A binder for this site on a Marinomonas thioesterase has to satisfy two kinds of surface at once. One is a stretch of loops, where backbone groups and serines offer hydrogen bonds around a phenylalanine. The other is a helical patch, largely hydrophobic but carrying a glutamate. The problem is to cover the nonpolar side chains without crowding the loops or burying polar groups that have no partner.

The target sequence is: MRTKITQKHRLFCLPSAGSSASMYRHWDEKLTEVQVTPIEYPGRGARFSAPYAKSIKSLAQEVANTIIREMTNEETPNFSLFGHSLGALVSWEVCLELDRKQYSLPQSLWVSARKAPHFKPSAERRSDLSDKDLLSLLNNMGGTPAELLAAPEFQALMLPIVRADFKLHDNYLYDREHNGTPRLAIPIIALGGKADEQVPYDTLREWQQYTTTGFEQFEFSGGHFYLQEPDFLDWLQGKLPLLNN

The starting design, a helical minibinder of 69 residues, is: ITAAQRQSYRELAELLRRHGDGRLANAALSIGRDADAGAMDEEFREAYEQLLKLGERYDPELIAEIRRR

Every structure and binding outcome described here is a computational prediction, not a measurement. Each candidate is made from, and compared with, the parent sequence, meaning the best design so far. Mutations always refer to the binder.

## Candidate 1: D34E and K53I

Binder D34, in helix 2, hydrogen-bonds to target S49, while K53, in helix 3, lies against target E153. Together the mutations are predicted to impair binding severely, and both are dropped. The candidate cannot be placed reliably on the target, so its contacts cannot tell us which mutation is responsible.

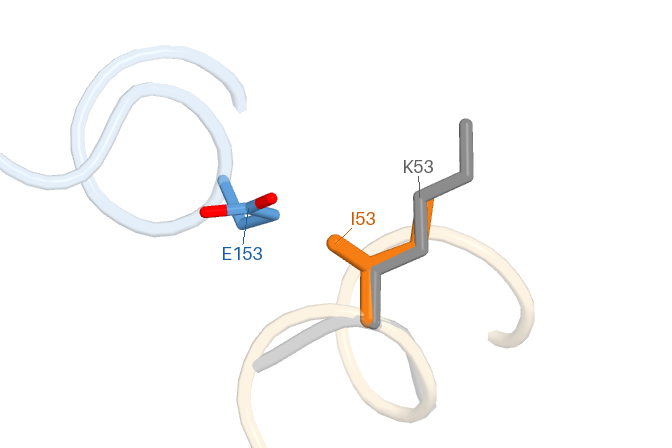
K53I is overlaid on the parent's pose beside target E153, with the old side chain gray, the new one orange and target residues blue. Dashes in these pictures mark polar contacts in a single prediction; a bond that most other predictions lack is treated as absent in the text.

## Candidate 2: E43R

Binder E43, in helix 3, has no consistent contact with the target. Reversing its charge leaves predicted binding about the same, and the parent sequence stands. The arginine only grazes target S49, probably too lightly to matter.

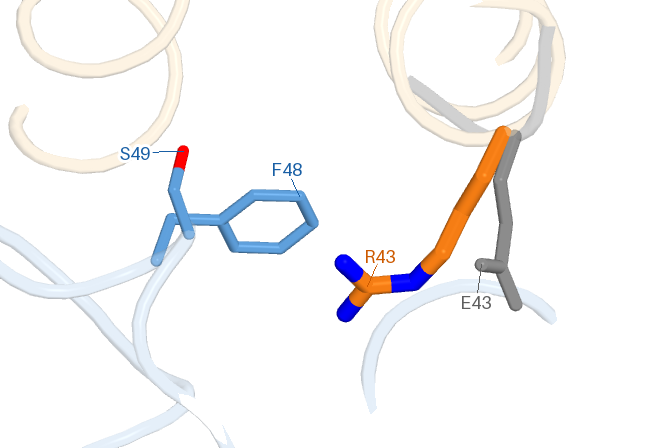
E43R is shown with target F48 and S49.

## Candidate 3: G22Y

Binder G22, early in helix 2, just brushes target S22. Tyrosine here is predicted to impair binding greatly and is discarded. No dependable bound arrangement emerges, perhaps because a large, rigid ring cannot fit at this spot.

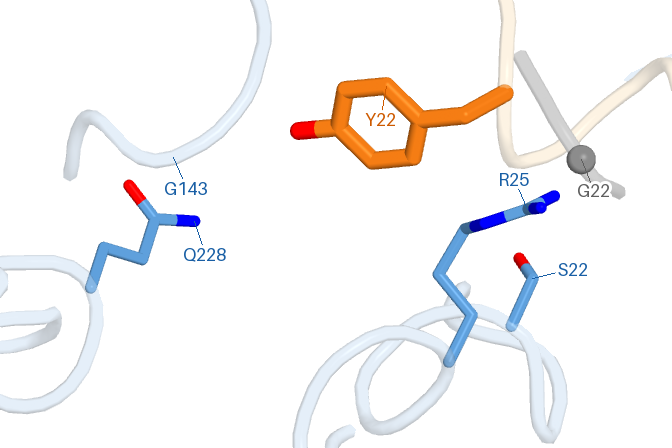
G22Y is shown with target S22, R25, G143 and Q228.

## Candidate 4: L24F and Q50R

Binder L24, in helix 2, rests on target F154 and L157, and binder Q50, in helix 3, on target A156 and L157. The pair is predicted to impair binding and is not kept. Both new side chains retain those partners, and F24 adds target M158. Nearby, binder N26 gains target A46 while binder R23 loses target S20. The larger ring may shift helix 2, or the new charge may suit the hydrophobic patch poorly, but the effects cannot be separated.

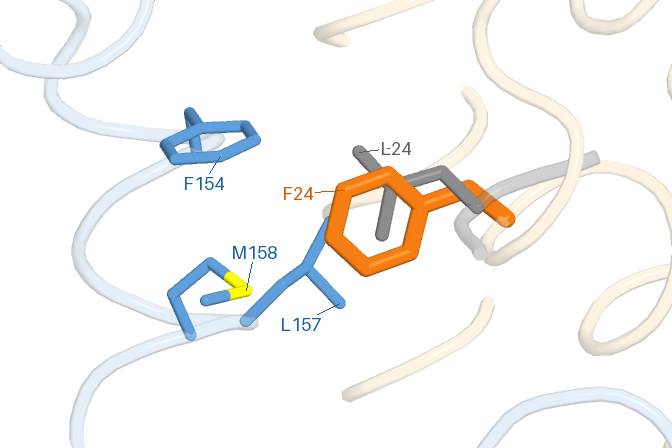
L24F is shown with target F154, L157 and M158.

## Candidate 5: R23Q

Binder R23, in helix 2, hydrogen-bonds to the backbone of target G18, contacts target S20 and M158, and bonds through its own backbone to target S22. The mutation is predicted to improve binding greatly, and this candidate becomes the parent sequence. Glutamine preserves all those interactions and also meets target R44. A plausible reason is that a neutral side chain avoids repulsion from that arginine.

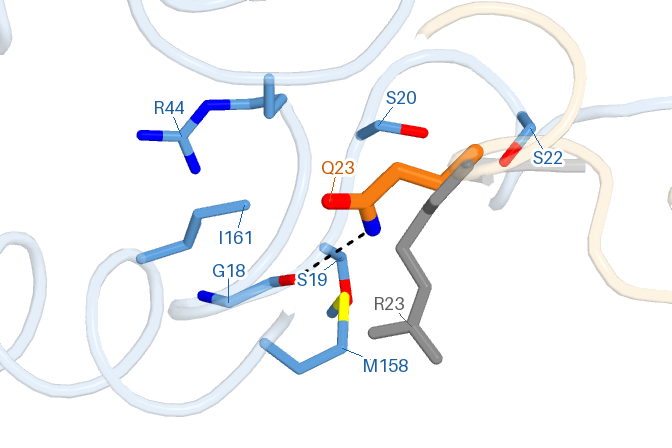
R23Q is shown with target residues including G18, S20, S22, R44 and M158.

## Candidate 6: D21L and E43R

Binder D21, in the loop before helix 2, makes faint contact with target L148 and F154, while binder E43 has no regular partner. The combination is predicted to improve binding, and both mutations are carried forward. L21 settles against target L148, binder L54 gains target E153, and binder R43 remains unengaged. Since E43R alone changed little earlier, the likelier cause is the exchange of a carboxylate for a nonpolar group beside the hydrophobic patch.

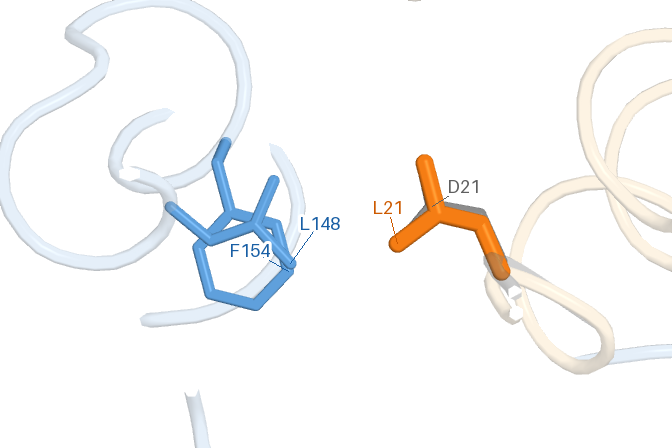
D21L is shown with target L148 and F154.

## Candidate 7: R57H

Binder R57, in helix 3, lies against target A151 and forms a salt bridge with target E153. Histidine is predicted to impair binding, so arginine stays. H57 hydrogen-bonds to the glutamate but no longer reaches the alanine. A shorter, mostly neutral side chain is apparently a poor substitute for the ion pair.

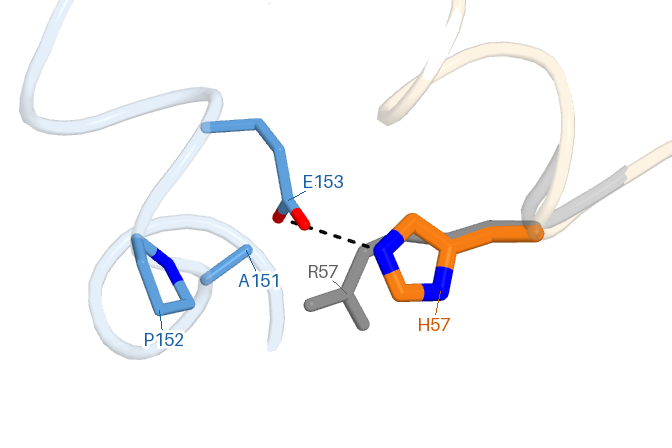
R57H is shown with target A151, P152 and E153.

## Candidate 8: Q23H and L24Y

Binder Q23 engages target G18, S20, S22, R44 and M158, and its neighbor L24 now covers target F154, L157 and M158. This candidate is predicted to impair binding sharply and is set aside. H23 lacks the hydrogen bond to target G18, and neither new residue retains target M158. The rings may fit poorly, or the tyrosine hydroxyl may be costly to bury, so either mutation could be responsible.

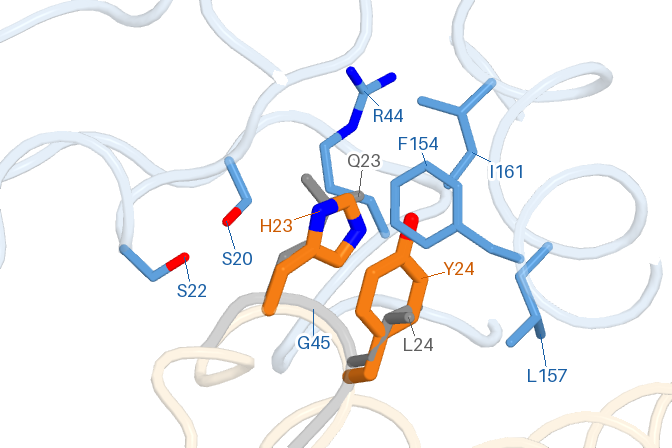
Q23H and L24Y are shown with target residues including S20, S22, R44, F154 and L157.

## Candidate 9: G22L

Binder G22 still sits at the fringe of target S22. With leucine, predicted binding is essentially unchanged, and the parent sequence keeps glycine. L22 contacts target S22 and R25, but binder Q23 loses its backbone hydrogen bond to that serine. The gain and loss may cancel, with leucine fitting more readily than tyrosine.

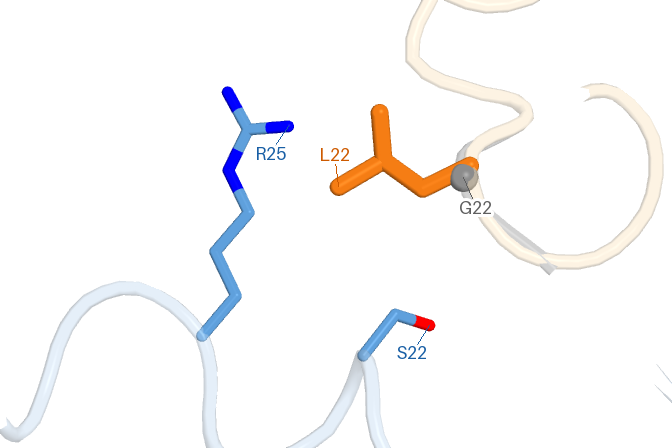
G22L is shown with target S22 and R25.

## Candidate 10: F44G

Binder F44, in helix 3, presses against target F48 and S49. Removing its side chain is predicted to improve binding, and the mutation joins the parent sequence. The glycine scarcely reaches target F48, but binder R43 now lies against that ring and hydrogen-bonds to target Y52 and the backbone of target G43. The binder's phenylalanine probably stood in the arginine's way. A residue can thus make contacts of its own while excluding more useful ones.

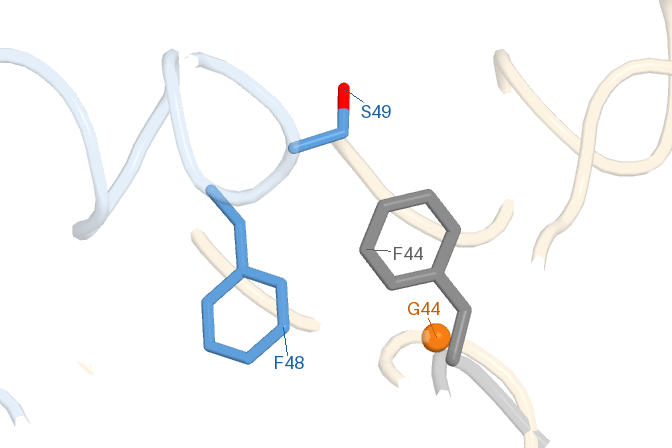
F44G is shown with target F48 and S49.

## Candidate 11: A27N and S30Y

In helix 2, binder A27 sits against target F48, while binder S30 contacts target A46 and hydrogen-bonds to its backbone. The mutations are predicted to impair binding by a wide margin, and neither is retained. N27 only skims target G45, and Y30 covers target G45 and A46 without the hydrogen bond. Binder Q23 also loses target G18, S20 and S22, suggesting that added bulk at one or both positions pushes the helix off the loops.

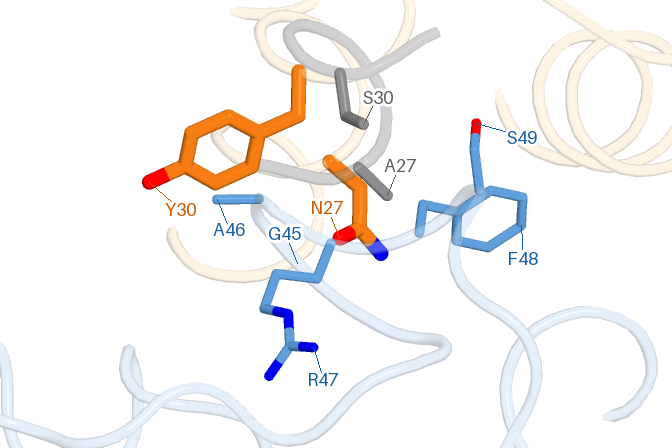
S30Y and A27N are shown with target G45, A46, R47, F48 and S49.

## Candidate 12: G44S and Y58F

Binder G44 and Y58, both in helix 3, lightly touch target F48 and L148, respectively. The pair is predicted to leave binding much as it was, so the parent sequence stands. S44 grazes target F48 and S49, and F58 has no persistent contact. Binder L21 gains packing with target F154, and binder R43 with target Y52, without evident benefit. Serine seems small enough to leave the arginine room.

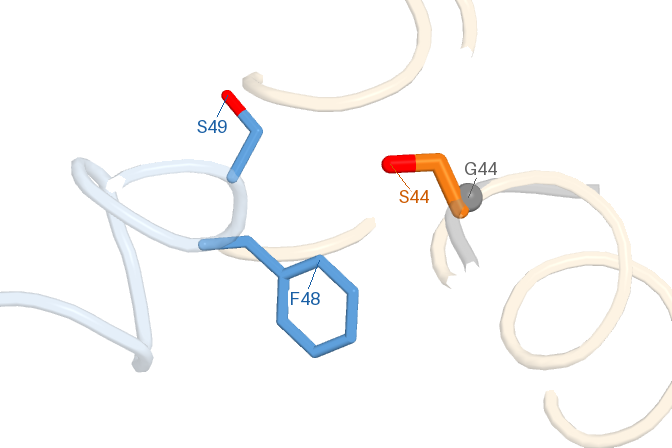
G44S is shown with target F48 and S49.

## Candidate 13: Q23M

Binder Q23 hydrogen-bonds to target G18 and S22 and lies among target S20, R44 and M158. Methionine makes little difference to predicted binding and is not adopted. It gives up the bond to target G18, keeps the other contacts and adds target S19, while binder L24 loses target M158. This suggests that a neutral, flexible side chain matters more here than the side-chain hydrogen bond.

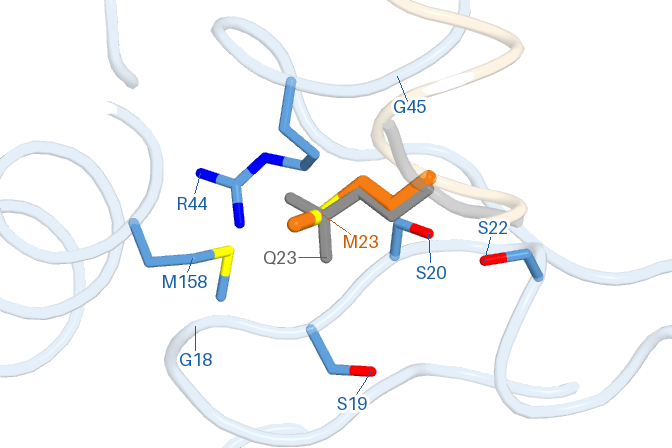
Q23M is shown with target residues including G18, S19, S20, R44 and M158.

## Candidate 14: K53L

Binder K53 rests against target E153 without a salt bridge. Binding is predicted to hold steady with leucine, and lysine remains in the parent sequence. L53 makes the same contact, so the positive charge appears dispensable.

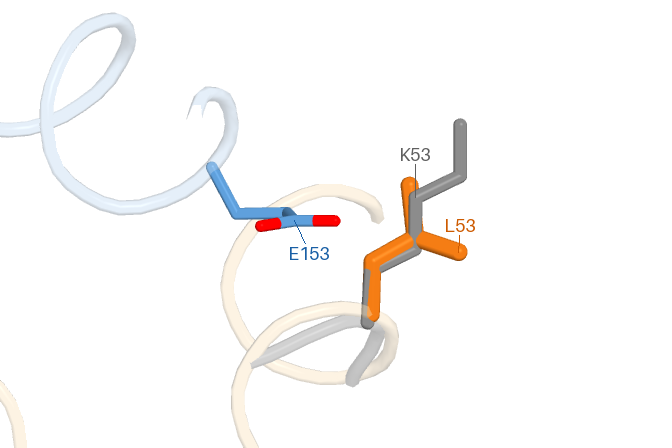
K53L is shown with target E153.

## Candidate 15: Y58F

Binder Y58 lies at the edge of target L148. On its own, the mutation has no appreciable effect on predicted binding and is left out. F58 makes the same marginal contact, implying that the hydroxyl contributes little.

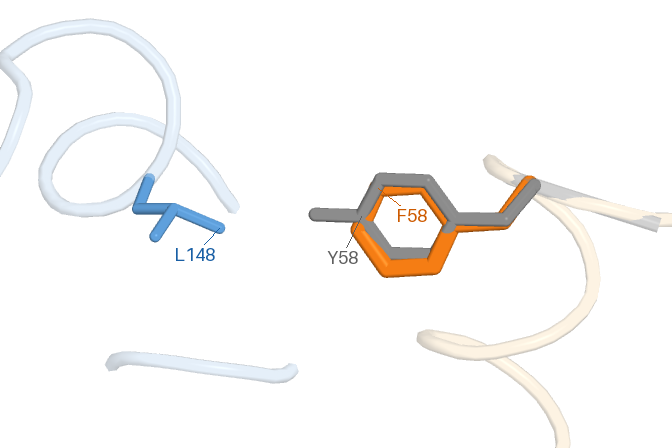
Y58F is shown with target L148.

## What the target wants

The best design is candidate 10, which carries D21L, R23Q, E43R and F44G. Its interface is modeled with confidence, and these mutations together are predicted to improve binding greatly over the start.

Its sequence is: ITAAQRQSYRELAELLRRHGLGQLANAALSIGRDADAGAMDERGREAYEQLLKLGERYDPELIAEIRRR

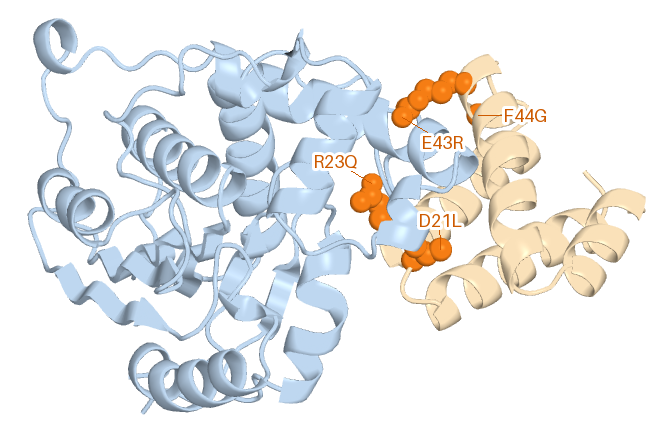
The final complex is shown with the target pale blue, the binder pale orange and the side chains that differ from the start as orange spheres.

Against the target's loops, the predictions favor a neutral, flexible residue at binder position 23, either glutamine or methionine. They favor keeping binder A27 and S30 small, and a tiny residue at position 44, which appears to let binder R43 reach target F48 and Y52. Binder I31 and A47 also cover target F48, while binder R33 and D34 hydrogen-bond to the same loop, although none of these was varied alone.

Against the helical patch, the predictions favor leucines at binder positions 21 and 24, and an arginine at 57 to pair with target E153. Binder positions 53 and 58 tolerate leucine and phenylalanine, respectively.

The substitutions to avoid in the binder are tyrosine at 22, arginine at 23, histidine at 57, and phenylalanine at 44 beside R43. The predictions also disfavor D34E with K53I, L24F with Q50R, Q23H with L24Y, and A27N with S30Y, though the evidence applies to each pair as a whole.